# Shaping a nanobody against gastrotropin

The surface that this nanobody covers in the model is a patch where helix, loop and strand residues lie side by side, mixing oily side chains with polar and charged ones. It belongs to gastrotropin isoform X1 from Anatidae, the duck and goose family, and the sequence shown may be a single domain of that protein.

Target sequence: MKLLQEPCLQLCQSVSQGNSRWIQRMICGLKEIRCVAILHYQPHLQGNMAFTGKYEFESDENYDDFVKAIGLPSEKVEMGRNCKIVTEVVQNGNDFTWTQHFPGGRTTTNTFTIGKEADMETMGGKKFKATVKMEGGKVVADFPNYHHTAEIAGGKLVELSTASGVTYKRTSKKIA

Starting nanobody (VHH, 112 residues): EVQLVESGGGLVQAGGSLRLSCVASGIDFDDYMQAWYRQPPGNERDWVATIEGGTPSYADSVKGRFTVSRDNAKNTLYLQMNSLEPEDTATYYCWDYFDIIWGQGTLVTVSS

Every structure and every effect on binding described here comes from computation, not from experiment. Residues are numbered sequentially along each chain, with no antibody numbering scheme. Each trial mutates the working design, meaning the best design so far, and is compared with it.

## The CDR3 loop

Is the Phe98Val variant predicted to bind worse than the working design? Yes, it is worse. The mutation trades an aromatic ring in CDR3, the binder's third variable loop, for a small branched side chain. Neither the starting design nor the variant can be placed reliably on the target, so no contact explains the result. Phe98 stays.

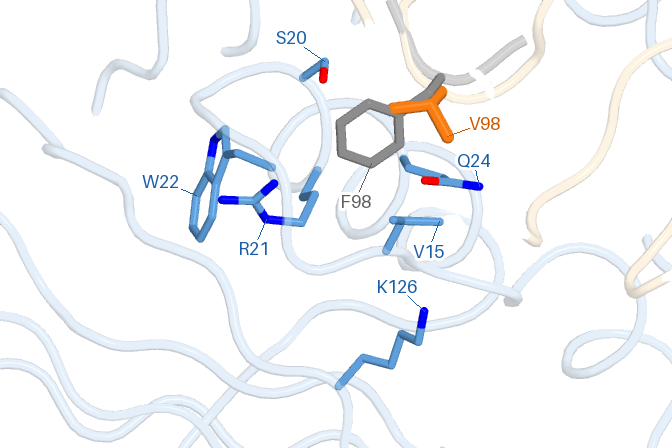
Phe98Val, with the old side chain in gray, the new one in orange, and target residues including Arg21, Trp22 and Lys126 in blue. These views use one predicted model apiece and draw its polar contacts as dashes; a bond that most other predictions lack is treated as absent in the text.

Do Thr50Arg, Phe98Lys and Ile101Arg together improve predicted binding? No, it declines. These mutations add positive charges to the binder, one in CDR2 and two in CDR3, where they replace hydrophobic side chains. The docking remains uncertain, and the loss cannot be assigned to any one of them. All three are dropped.

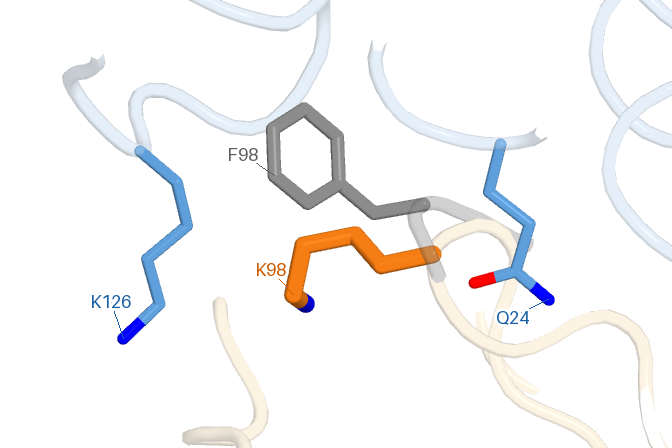
Phe98Lys with target Gln24 and Lys126, the old binder laid onto the new pose.

Tighter or looser binding after Phe98Tyr? Looser, by prediction. Tyrosine keeps the ring at this CDR3 position and adds only a hydroxyl. Without a dependable pose for either version, the cost of so modest a change goes unexplained, and phenylalanine is retained.

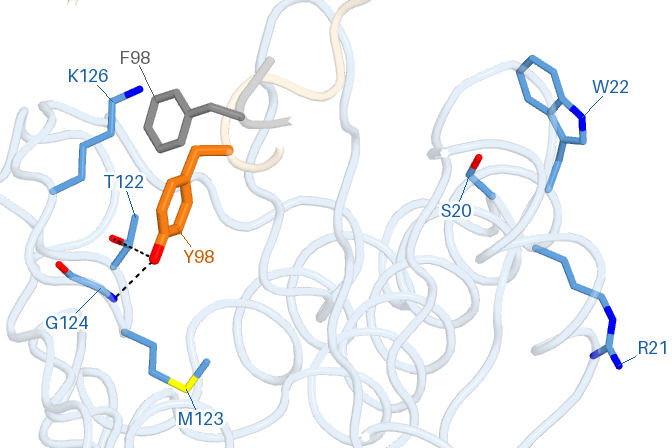
Phe98Tyr with target residues including Trp22, Thr122 and Lys126.

Is the variant carrying Tyr97Phe and Ile100Thr expected to bind worse? Yes, it is. One CDR3 position loses a hydroxyl, while the other becomes smaller and more polar. The binder still has no settled placement from which to read a cause, so the starting sequence remains the working design.

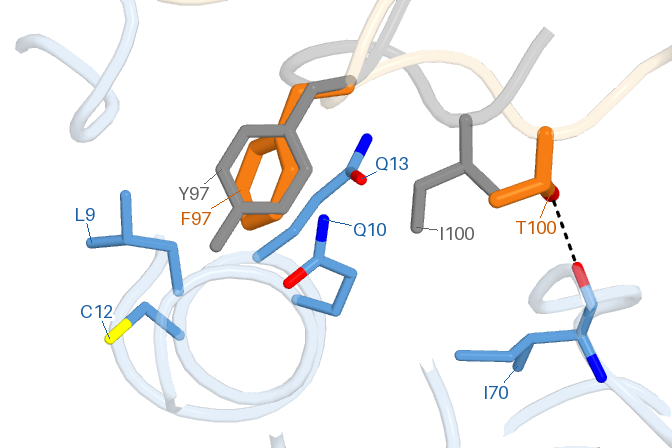
Tyr97Phe and Ile100Thr with target residues including Leu9, Gln13 and Ile70, the old binder laid onto the new pose.

Does Ile101Pro improve modelled binding? No, it declines. Proline restricts the backbone and removes an amide hydrogen, which may suit the end of CDR3 poorly. That is an inference from chemistry alone, since neither version docks convincingly. The mutation is discarded.

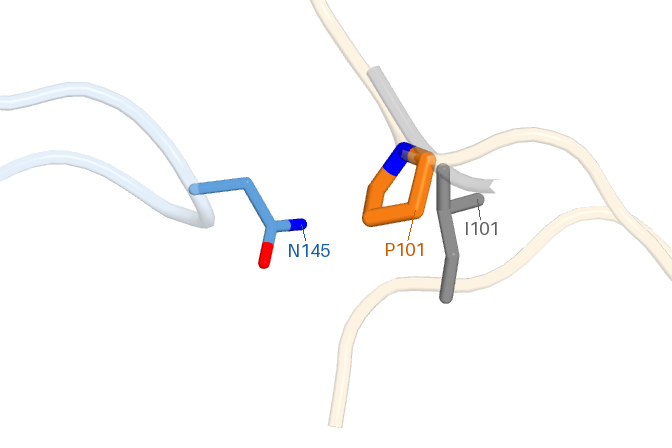
Ile101Pro with target Asn145.

Is binding predicted to be tighter or looser after Tyr97Gly? Tighter. The binder now takes up a pose whose contacts can be read, although its Gly97 makes no lasting contact with the target. Removing a bulky ring, or freeing the backbone, may let the rest of CDR3 settle against the surface. Tyr97Gly enters the working design.

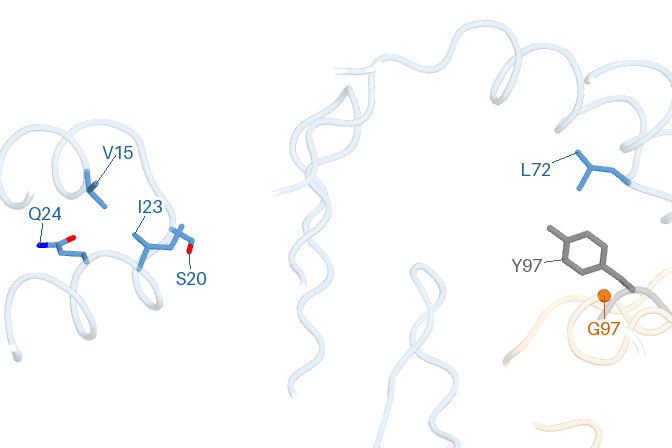
Tyr97Gly with target residues including Ile23, Gln24 and Leu72.

## The CDR1 loop

Do Met33Leu and Gln34Lys make predicted binding worse? No, they make it better. In CDR1, Leu33 rests against target Pro73 and Lys76, just as methionine does, while position 34 has no consistent target partner before or after.

Leucine is less flexible than methionine and may fit the proline ring and the lysine's hydrocarbon stem at a smaller cost in lost motion. The unchanged contacts do not explain the gain, however, and either mutation could be responsible. Both are carried forward.

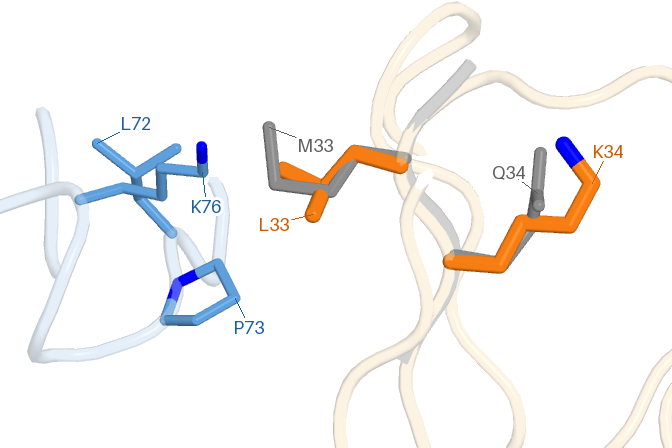
Met33Leu and Gln34Lys with target Leu72, Pro73 and Lys76.

Compared with the working design, does Leu33Tyr improve computed binding? No, it declines sharply. With leucine, the binder sits against target Pro73 and Lys76; with tyrosine, it no longer has a reliable pose. Since methionine and leucine both fit here, a plausible reading is that the site accepts a medium aliphatic side chain but cannot accommodate a broad ring with a polar tip. Leu33 stays.

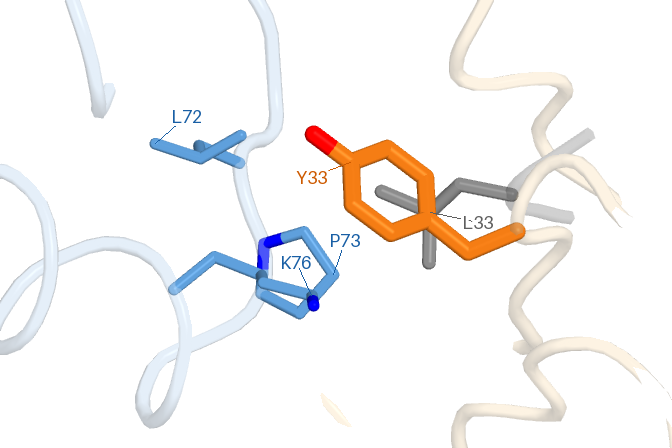
Leu33Tyr with target Leu72, Pro73 and Lys76.

Tighter or looser after Asp30Gln? Looser, in the model. Asp30 in the binder's CDR1 lies against target Lys126 and forms a salt bridge with it, whereas glutamine holds no steady contact. Glutamine is polar but neutral, which suggests that the negative charge is what secures this lysine. Asp30 is retained.

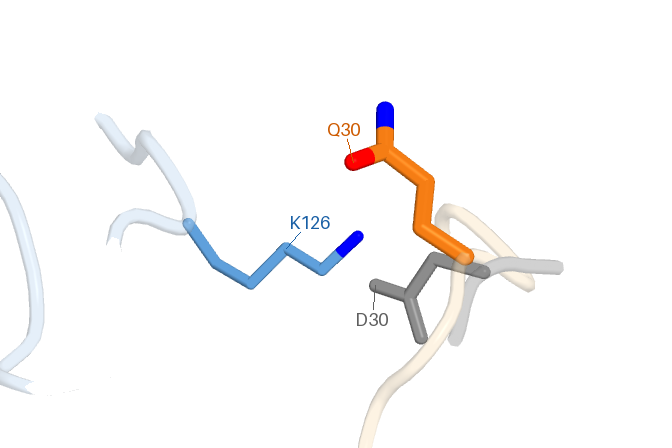
Asp30Gln with target Lys126, the old binder laid onto the new pose.

## Contacts across the three loops

Is the Asp99Leu variant predicted to bind worse than the working design? No, it is about equivalent. This CDR3 residue hydrogen-bonds to target Asn145 through its own backbone, and the bond survives the swap. That probably explains why a charged side chain and an oily one fare alike. With no clear gain, the working design keeps Asp99.

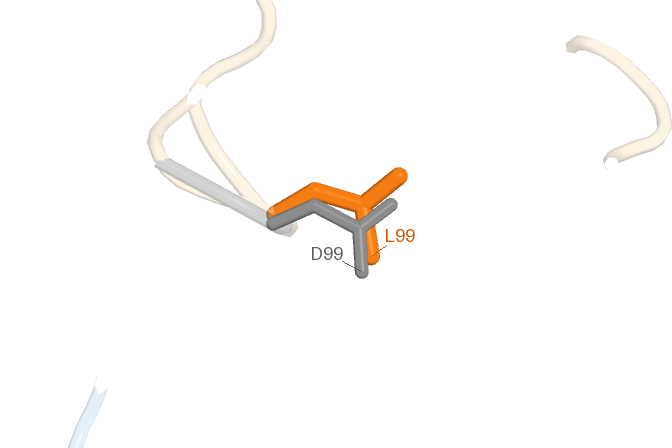
Asp99Leu, with no target residue close enough to be drawn.

Does combining Tyr32Gly, Leu33His and Ser57Asp improve expected binding? No, it falls a long way. In the working design, CDR1 presses Tyr32 against target Thr122 and Lys126, and Leu33 against target Pro73 and Lys76. In CDR2, Ser57 hydrogen-bonds to target Glu75. The variant cannot be placed with confidence.

Each mutation has a possible cost: glycine removes a packing ring, histidine brings a polar ring to an aliphatic position, and aspartate would face another negative charge. The trial cannot separate these effects, and none of the mutations is kept.

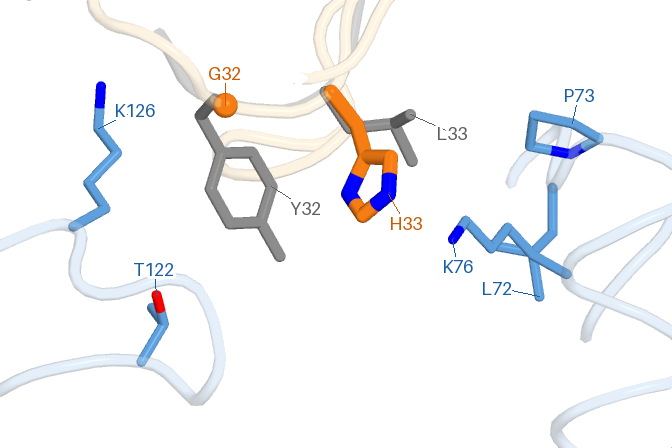
Leu33His and Tyr32Gly with target residues including Pro73, Lys76, Thr122 and Lys126.

Tighter or looser binding after Glu52His? The prediction is looser. Glu52 in CDR2 forms a salt bridge with target Lys76, which histidine only grazes. Histidine is mostly uncharged at neutral pH, so the lost charge pairing is the likely cause. Glu52 stays.

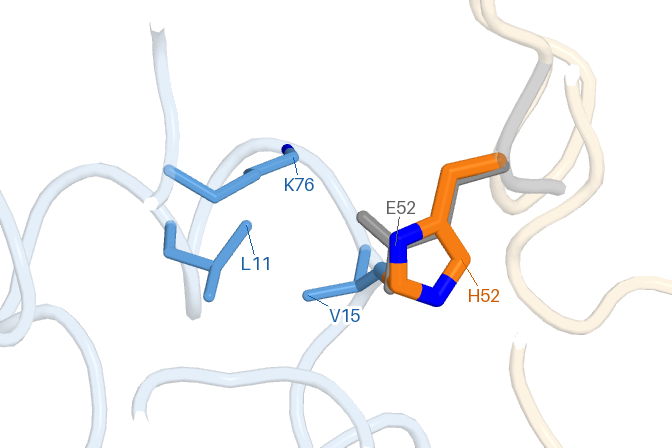
Glu52His with target Leu11, Val15 and Lys76, the old binder laid onto the new pose.

Is the variant with Asp30Trp and Glu52Tyr modelled as a worse binder? Yes, it is worse. The salt bridges to target Lys126 and Lys76 both disappear. The binder's Trp30 finds no stable partner, and its Tyr52 merely brushes target Met123 and Gly124. Aromatic rings can pair with lysines, but these do not appear to do so. The result agrees with the single mutations at both positions, and the two acids remain.

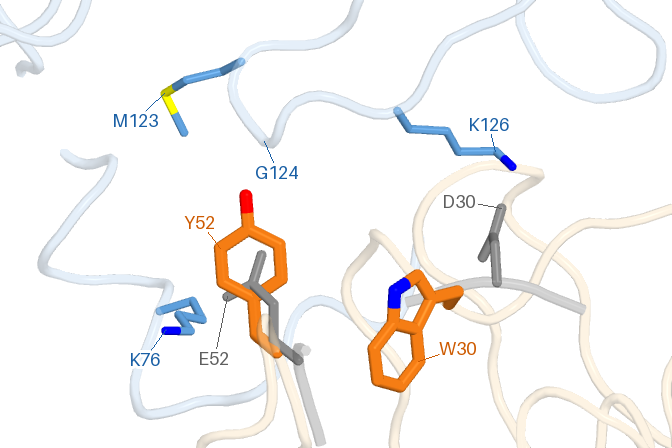
Glu52Tyr and Asp30Trp with target Lys76, Met123, Gly124 and Lys126.

Do Phe29Leu, Pro56Thr and Asp99Tyr together improve predicted binding? Yes, it improves. Binder positions 29 in CDR1 and 56 in CDR2 make no persistent target contact in either form, and Tyr99 in CDR3 keeps the backbone hydrogen bond to target Asn145. These contacts leave the gain unexplained. A change in loop shape or overall charge is possible, but no single mutation can take the credit. All three join the working design.

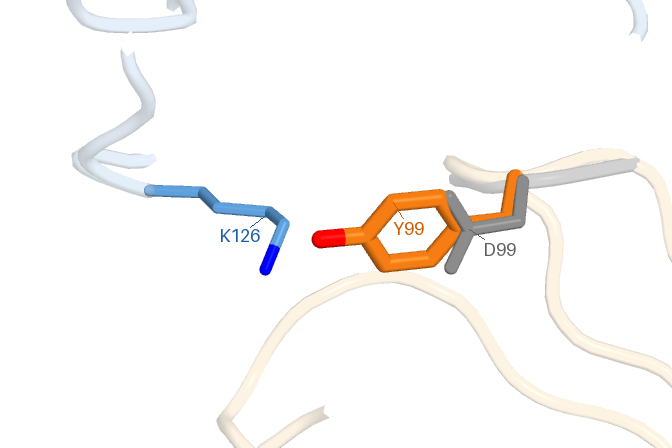
Asp99Tyr with target Lys126.

Tighter or looser after Leu33Gln with Glu52Gln? Far looser, by prediction. In the working design both residues engage target Lys76, Leu33 through packing and Glu52 through a salt bridge. The glutamines make one position polar and the other neutral, and the variant loses its defined pose. Giving up both holds on the same lysine may account for the size of the drop, though the share of each is unknown. Neither mutation is kept.

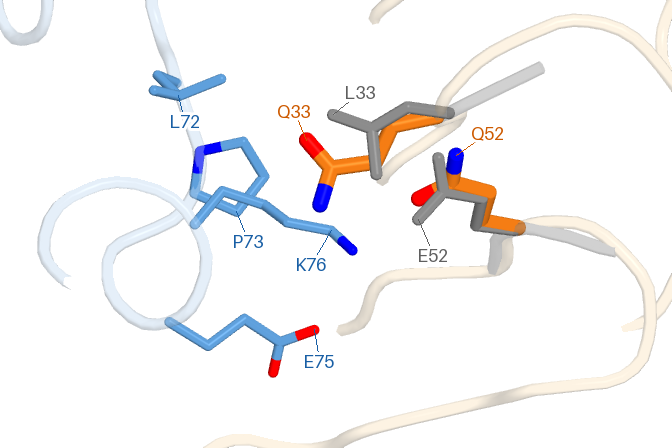
Leu33Gln and Glu52Gln with target Leu72, Pro73, Glu75 and Lys76, the variant laid onto the earlier design's pose.

## The whole interface

The best design carries Phe29Leu, Met33Leu, Gln34Lys, Pro56Thr, Tyr97Gly and Asp99Tyr. It is predicted to bind far better than the starting nanobody, with moderate confidence in the modelled interface.

Final sequence: EVQLVESGGGLVQAGGSLRLSCVASGIDLDDYLKAWYRQPPGNERDWVATIEGGTTSYADSVKGRFTVSRDNAKNTLYLQMNSLEPEDTATYYCWDGFYIIWGQGTLVTVSS

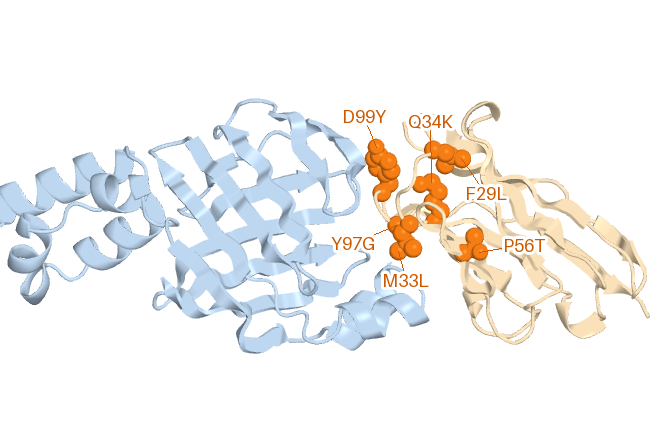
The final complex, with the target in pale blue, the binder in pale orange, and side chains that differ from the start as orange spheres.

The predictions favor a binder that meets target Lys76 and Lys126 with both charge and packing. Binder Glu52 and Leu33 do this for Lys76, and Asp30 and Tyr32 do it for Lys126, with Tyr32 also covering target Thr122. Single mutations support acids at 30 and 52 and a medium aliphatic side chain at 33. The case for a ring at 32, and for a small hydrogen-bond donor at 57 facing target Glu75, rests on the modelled contacts and one combined trial.

CDR3 supplies a broad hydrophobic face. Its Trp95 lies along target Ile70 to Pro73 and hydrogen-bonds to the Ile70 backbone, Phe98 meets target Thr122, Lys126 and Phe128, and Ile100 meets target Ile70 and Tyr146. From the framework, Trp47 rests on target Pro73 and Glu75, Trp102 covers target Gly71, and Tyr37 hydrogen-bonds to that glycine's backbone. Trp95 and these framework residues are untested by mutation, and the support for keeping Phe98 and Ile100 comes partly from trials with uncertain poses.

Elsewhere, the predictions prefer glycine to tyrosine at binder position 97 and tolerate varied side chains at 99, where the backbone makes the contact. They argue against neutral or aromatic replacements for the acids at 30 and 52, and against a bulky ring, or probably any polar side chain, at 33.